The target is argininosuccinate lyase 2 (argH2) from Mesorhizobium japonicum, possibly a single domain of it.

Target sequence: ATELQRHSIPIPETWLATSIRDVENILAHGTLPVVVKPVSGSGSSGVRLCDSAAAAIAGFNSAKSVLQDQVDLPSPDILIQQYVEGKEYSAEIIAYDGKLHCLGILAKHKGPPPCFVEVGHDFPAPLLEPSLQELASFASGAVSALGLEFGPAHVEFVITESGPVIIEVNPRLAGGMIPVMLSHALGTSILDMVIRLYA

Starting antibody Fv, numbered sequentially along each chain: VH: QITLKESGPTLVKPTQTLTLTCTVSGFSLGVWGMHWIRQPPGKALEWLGVIWISGSTYYNAAFMSRLTITKDNSKNQVVLTMNNMDPVDTATYYCARKQWLVGYFDYWGQGTLVTVSS VL: DIQMTQSPSSLSASVGDRVTITCKASQDIRNVVAWYQQKPGKAPKLLIYDASRLETGVPDRFSGSGYGTDFTFTISSLQPEDIATYFCQQYLNLPHTFGQGTKLEIK

The two are predicted to dock like this:
């Protein structure tokens, strides 16, 4: 998040909370609504949209419970993040030979609040080609700002009235059916492409 | 308030290189791409190209052999360079911005007329 | 490239008249058309997008229609301030392309 901010890439305000007191302090400045989620986790496990202090405290406790199932954590940290509303997309990027390659832009479908469980993806996103190029440029810029020189990246972002906002950049292949969907649509194995990069 | 302003020479001789600068305010070139569009006197607008937020570009094939678009985010500037100017390149040159996910332009500069004298 | 052919090239009409301008695409572009007004010495102003959607702040005497290749722009009751050149733009593909314009004058 900080590195993205140094490059003037829009990100939501994000705080680290280790106690309920931290949650209360963060919310004292009128930052609602927020998303409360564990520092580490998969999918939407422990992720919750909170529109009140009580909901945020409950979300903190729930996210802490998810982290406690991971027995090796020395201190379970919880992320509190400004909620950003807009159309959600993802991009699959491969960094190779000093260049970034966007394999595709997907439109993300999510369940109702407060949990926003992912329910599906569309590839390609139902957008005009110039818009897909624009989104690919945005996602590649974020990956470049983080200094990824080699390997896959999964970028999640939201398009708002004020422009795009990066939600998450993961230096890994996307989960679920995304690699399979892309391999089928592109006519080549995405997993095989990644393996060859590391050969 | 969002503004776009083109600046550069108004008279260029044939074969010379044109350099125009679009200076923007009220938004960030790190978040918004920038397009160049020109209008020859009495003729249709011609889309020249775009520089995306990453710095990557896409040019109209009719001009791509002599067109370069660059930018400097810290100076809020986008630069158009067009080599080997010809009298048919006489036009008003605009920089323009569009909202994300749409393809029509809602913010335009005032335009600058560039005359290429034979 | 997608060609946009606009007609007529010029038009004279009286205040209060209904004015119609057409634009034809060289291929199916669905409804992916915008219409602009350009006054002399000024940059274009967006009036209509997605063939028929009115931009915020634009008077409702302006309208558009069409789907596929044939598009129509209409001013229902011409006003003196409508003196301008009007043109269409496709935004289905790059390069974006524009009609050559229709110069509208008041008799």

Every verdict on binding comes from a predicted interface, so structures and outcomes alike are computed, not measured.

What happens with isoleucine in place of light Tyr91, a CDR-L3 residue whose ring rests against target Leu128?

Result: Predicted binding is greatly reduced, and the candidate has no reliable position on the target. A short, branched side chain probably cannot fill the space the ring occupies. The starting design remains the template, the design on which the next replacement is made.

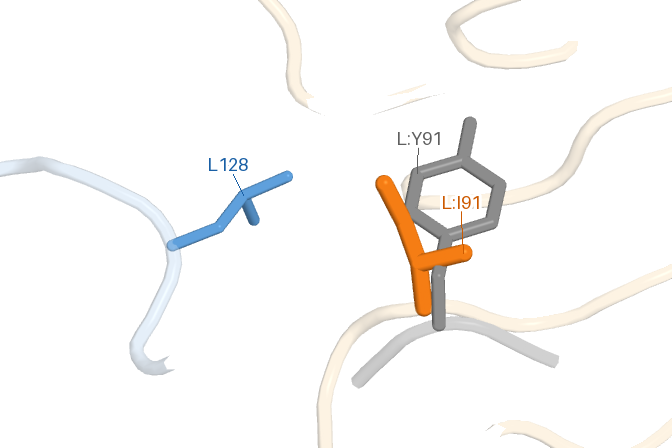
Isoleucine in place of light Tyr91 beside target Leu128, with the old side chain gray, the new one orange and the target's residues blue. Dashes in these pictures mark polar contacts in a single prediction; the description keeps to bonds found in a majority of the models.

Light His96, in the same loop, touches Pro130 on a target helix. What does tryptophan do in its place?

Result: Predicted binding is essentially unchanged, and the template stays. Tryptophan still meets target Pro130, but light Val32 and Tyr91 lose target Leu128, and heavy Trp52 loses target Gln133. The bulkier ring may shift its neighbors enough to cancel any benefit.

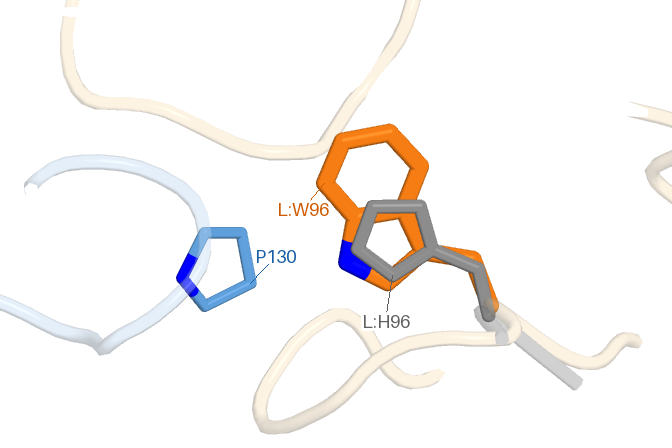
Tryptophan in place of light His96, beside target Pro130.

Heavy Trp100, in CDR-H3, lies against target Glu134, Leu135, Phe138, Ile159 and Pro164. How does tyrosine fare in its place?

Result: The replacement is computed to be strongly unfavorable, so the template keeps tryptophan. No dependable binding arrangement emerges. This patch of the target is mostly nonpolar, and tyrosine may bury a hydroxyl there without a hydrogen-bond partner.

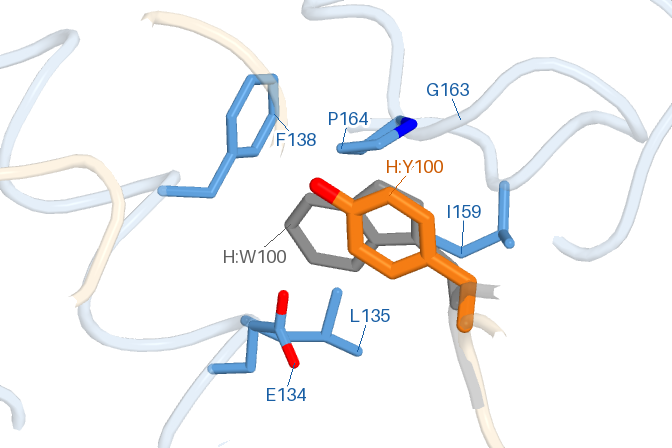
Tyrosine in place of heavy Trp100, with target Glu134, Leu135, Phe138, Ile159 and Pro164.

And what of tyrosine in place of light His96, the residue that touches target Pro130?

Result: Predicted binding is improved, and this candidate becomes the template. Tyrosine meets the same proline and no other contact changes, so the contacts alone do not explain the gain. Aromatic faces pair well with proline rings, and tyrosine may cover this one better than histidine does without the bulk of tryptophan.

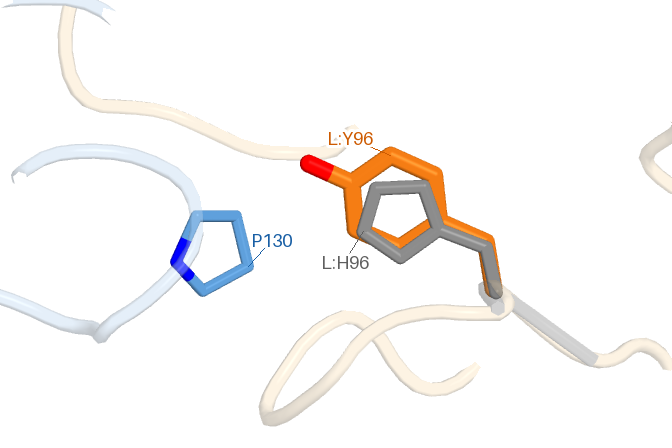
Tyrosine in place of light His96, beside target Pro130.

What follows from arginine in place of heavy Trp100, which touches acidic Glu134 on the target as well as the nonpolar residues nearby?

Result: Arginine is predicted to diminish binding sharply and is not kept. The antibody cannot be placed with any certainty. Burying a charge among nonpolar side chains likely costs more than pairing with the glutamate could repay.

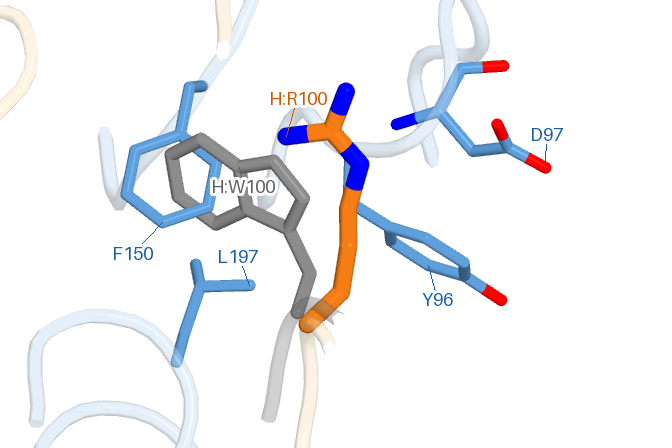
Arginine in place of heavy Trp100, with the previous binder overlaid on the new pose and target Tyr96, Asp97, Phe150 and Leu197 drawn.

Heavy Ile53, in CDR-H2, leans on target Phe138. What if serine takes its place?

Result: Serine is predicted to boost binding and joins the template. Its backbone hydrogen-bonds to target Ser137, and it also bonds to the backbone of target Phe138. Nearby, heavy Val31 now reaches that phenylalanine, and heavy Trp52 gains a hydrogen bond to target Gln133. A smaller, polar residue seems to let the loop settle against the helix.

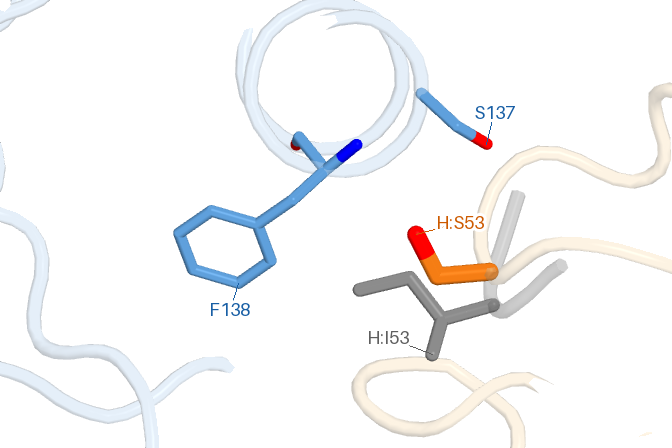
Serine in place of heavy Ile53, beside target Ser137 and Phe138.

Heavy Ser28, in CDR-H1, only grazes target Ser8, while heavy Trp100 covers the nonpolar patch. What comes of leucine in place of Ser28 together with isoleucine in place of Trp100?

Result: The pair leaves predicted binding about the same, and neither is carried forward. Heavy Leu28 makes fuller contact with target Ser8. Heavy Ile100 keeps target Glu134, Ile159 and Pro164 but misses Leu135 and Phe138, and heavy Val31 also loses that phenylalanine. Isoleucine may be tolerated because it is wholly nonpolar, or the leucine may offset a loss; this candidate cannot separate the two.

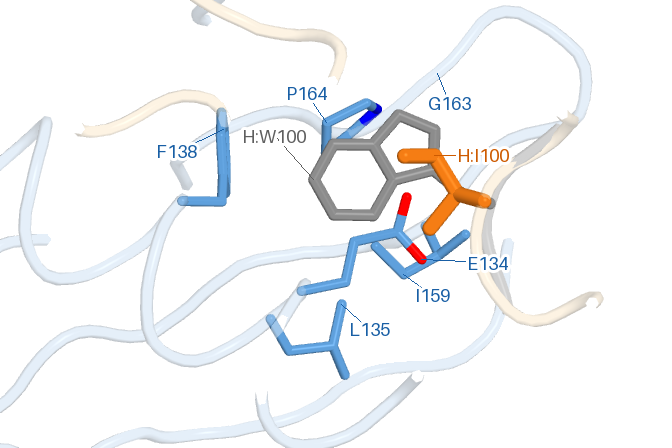
Isoleucine in place of heavy Trp100, with target Glu134, Leu135, Phe138, Ile159 and Pro164.

How does the interface respond to leucine in place of heavy Ser54, which touches target Ser137 and hydrogen-bonds to it through both backbone and side chain?

Result: The replacement is computed to be roughly neutral, and the template stands. Leucine trades those bonds for contact with target Ile9, Phe138 and Gly141, while heavy Ser56 picks up a bond to target Ser137. Heavy Tyr58 and Trp100 gain target Gln133 and Gly163, respectively, but heavy Val31 loses target Pro10, Phe138 and Pro164. The gains and losses appear to balance.

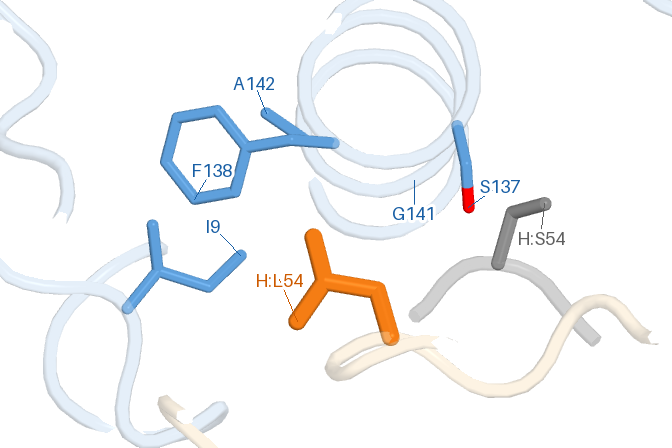
Leucine in place of heavy Ser54, near target Ile9, Ser137, Phe138 and Gly141.

Heavy Ser53 hydrogen-bonds to target Ser137 and Phe138, and heavy Trp100 spans the patch between that helix and target Pro164. What happens with threonine in place of Ser53 and phenylalanine in place of Trp100?

Result: Predicted binding is about unchanged, so neither enters the template. Heavy Thr53 keeps the hydrogen bonds and adds more to target Ser137, though heavy Val31 loses target Phe138. Heavy Phe100 touches the same residues as tryptophan. Since phenylalanine is tyrosine without the hydroxyl, this supports the idea that the hydroxyl is poorly tolerated here, although the accompanying threonine clouds the comparison.

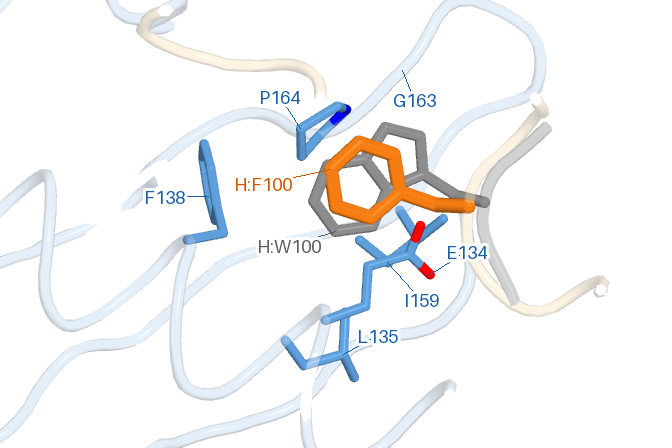
Phenylalanine in place of heavy Trp100, with target Glu134, Leu135, Phe138, Ile159 and Pro164.

Heavy Val31 touches target Pro10, Phe138 and Pro164, heavy Ser54 bonds to target Ser137, and light Val32 meets target Leu128. What is the effect of serine in place of Val31, glycine in place of Ser54 and tyrosine in place of Val32?

Result: Together they are computed to be favorable, and all three pass into the template. Heavy Ser31 keeps the prolines, heavy Gly54 keeps the backbone bond to target Ser137, and heavy Ser56 gains a bond to that serine. Light Tyr32 lies against target Leu128, perhaps covering it more fully than valine. No single replacement can take the credit. Meanwhile heavy Leu101 loses target Leu127, and heavy Ser53 loses its hydrogen bonds, suggesting that they are dispensable in this setting.

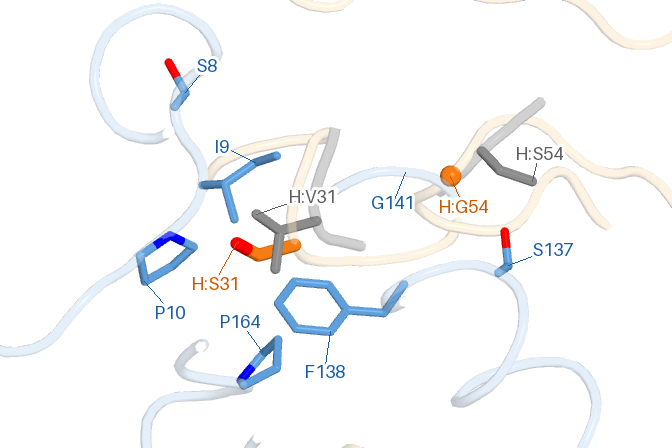
Serine in place of heavy Val31 and glycine in place of heavy Ser54, near target Pro10, Ser137, Phe138 and Pro164.

Heavy Ser53 now only brushes target Ser137 and Phe138, while heavy Trp100 still covers its patch. What about threonine in place of Ser53 with methionine in place of Trp100?

Result: Predicted binding is reduced by a wide margin, and the template is retained. Heavy Thr53 touches target Phe138 and bonds to its backbone. Heavy Met100 reaches target Glu134, Ile159, Gly163 and Pro164 but not Leu135 or Phe138. Among other shifts, heavy Trp52 loses its bond to target Gln133, and heavy Leu101 loses target Tyr89 and a backbone bond to target Glu134. Isoleucine at heavy position 100 misses the same residues in a candidate that holds level, so methionine's flexibility may matter, as may the different template and accompanying replacement.

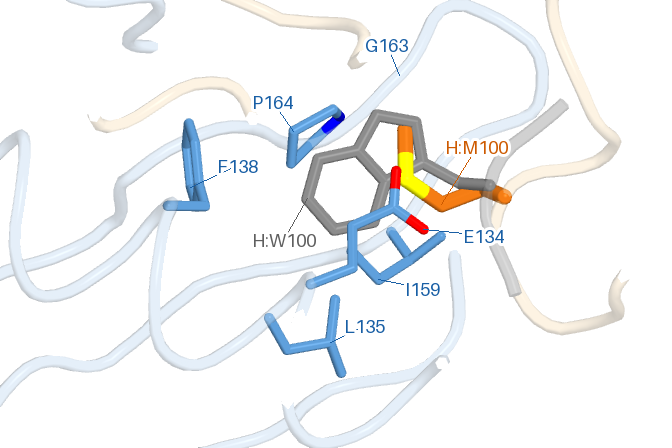
Methionine in place of heavy Trp100, with target Glu134, Leu135, Phe138, Ile159 and Pro164.

What does histidine do in place of heavy Trp100, whose rings contact target Leu135, Phe138, Ile159 and their neighbors?

Result: Histidine is predicted to diminish binding severely and is set aside. The modelled complex has no trustworthy arrangement. Although aromatic, histidine is probably too polar and too small for this surface.

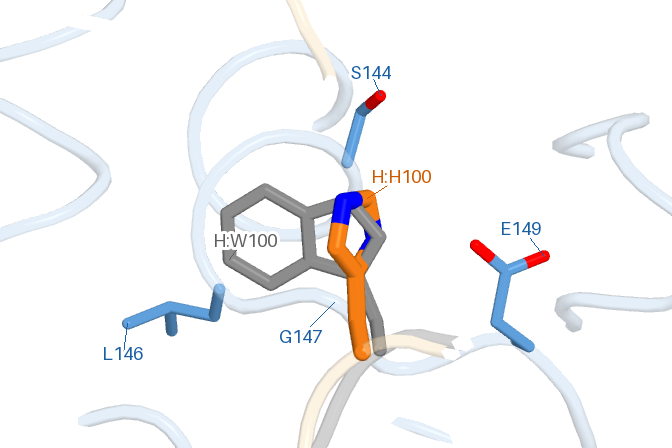
Histidine in place of heavy Trp100, with the previous binder overlaid on the new pose and target Ser144, Leu146, Gly147 and Glu149 drawn.

Heavy Ser31 touches target Pro10 and Pro164, heavy Gln99 skims target Glu134 and Glu161, and light Tyr32 covers target Leu128. How does a candidate fare with valine in place of both Ser31 and Tyr32, and phenylalanine in place of Gln99?

Result: The combination is computed to be highly unfavorable, and the template stays. Heavy Val31 regains target Phe138, but light Val32 scarcely reaches target Leu128, and heavy Phe99 finds no lasting partner on the target. Heavy Trp52 loses its bond to target Gln133, though heavy Trp100 and Leu101 gain target Gly163 and Leu127, respectively. Poorer cover of target Leu128 or a disturbed CDR-H3 could be responsible, but neither is isolated.

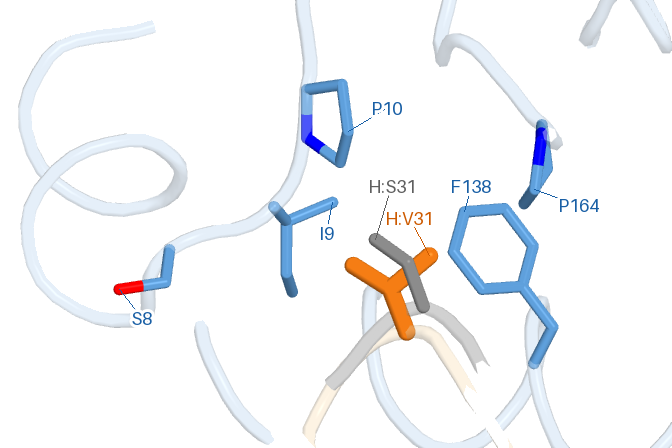
Valine in place of heavy Ser31, near target Pro10, Phe138 and Pro164.

What happens with lysine in place of heavy Gln99, which has only glancing contact with target Glu134 and Glu161?

Result: Predicted binding is effectively unchanged, and glutamine stays in the template. Lysine hardly reaches target Glu134 and forms no salt bridge. An opposite charge nearby seems to add little unless it is positioned to pair.

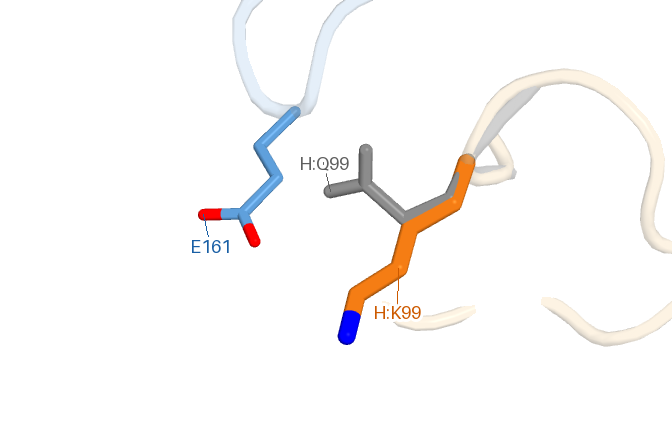
Lysine in place of heavy Gln99, near target Glu161.

The best candidate overall carries heavy Ser31, Ser53 and Gly54 with light Tyr32 and Tyr96. Its predicted binding is greatly improved over the start, and its interface is modelled with moderate confidence.

Its sequence: VH: QITLKESGPTLVKPTQTLTLTCTVSGFSLGSWGMHWIRQPPGKALEWLGVIWSGGSTYYNAAFMSRLTITKDNSKNQVVLTMNNMDPVDTATYYCARKQWLVGYFDYWGQGTLVTVSS VL: DIQMTQSPSSLSASVGDRVTITCKASQDIRNYVAWYQQKPGKAPKLLIYDASRLETGVPDRFSGSGYGTDFTFTISSLQPEDIATYFCQQYLNLPYTFGQGTKLEIK

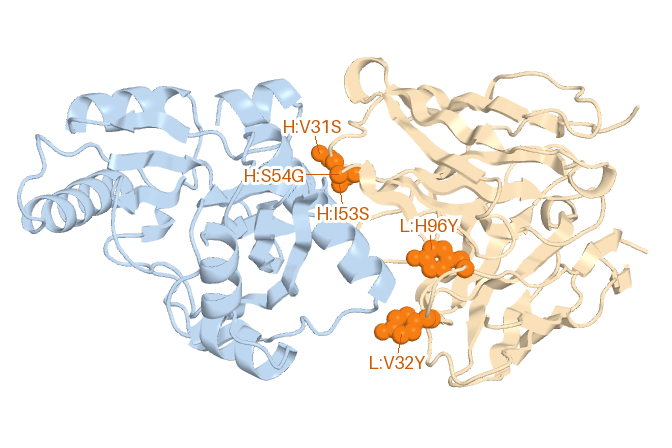
The whole final complex, with the target pale blue, the binder pale orange and the side chains that differ from the start as orange spheres.

What, then, does this target want from a binder? The predictions favor a large, hydrophobic residue at heavy position 100, against target Leu135, Phe138, Ile159 and Pro164. Tryptophan is the best supported, with phenylalanine and isoleucine tolerated in the pairings tried. Beside it, heavy Leu101 extends the nonpolar contact and heavy Lys98 forms a salt bridge with target Glu134. Along target Gln133 to Phe138, the favored design combines heavy Trp52 with small residues at heavy positions 53 and 54 and hydrogen bonds to target Ser137. On the light chain, the predictions favor tyrosine at 96 against target Pro130, tyrosine retained at 91 and, less certainly, tyrosine at 32 over target Leu128.

They argue against tyrosine, histidine, arginine and probably methionine at heavy position 100, and against isoleucine at light position 91. Extra bulk at heavy position 54, tryptophan at light position 96 and a positive charge at heavy position 99 bring no predicted gain.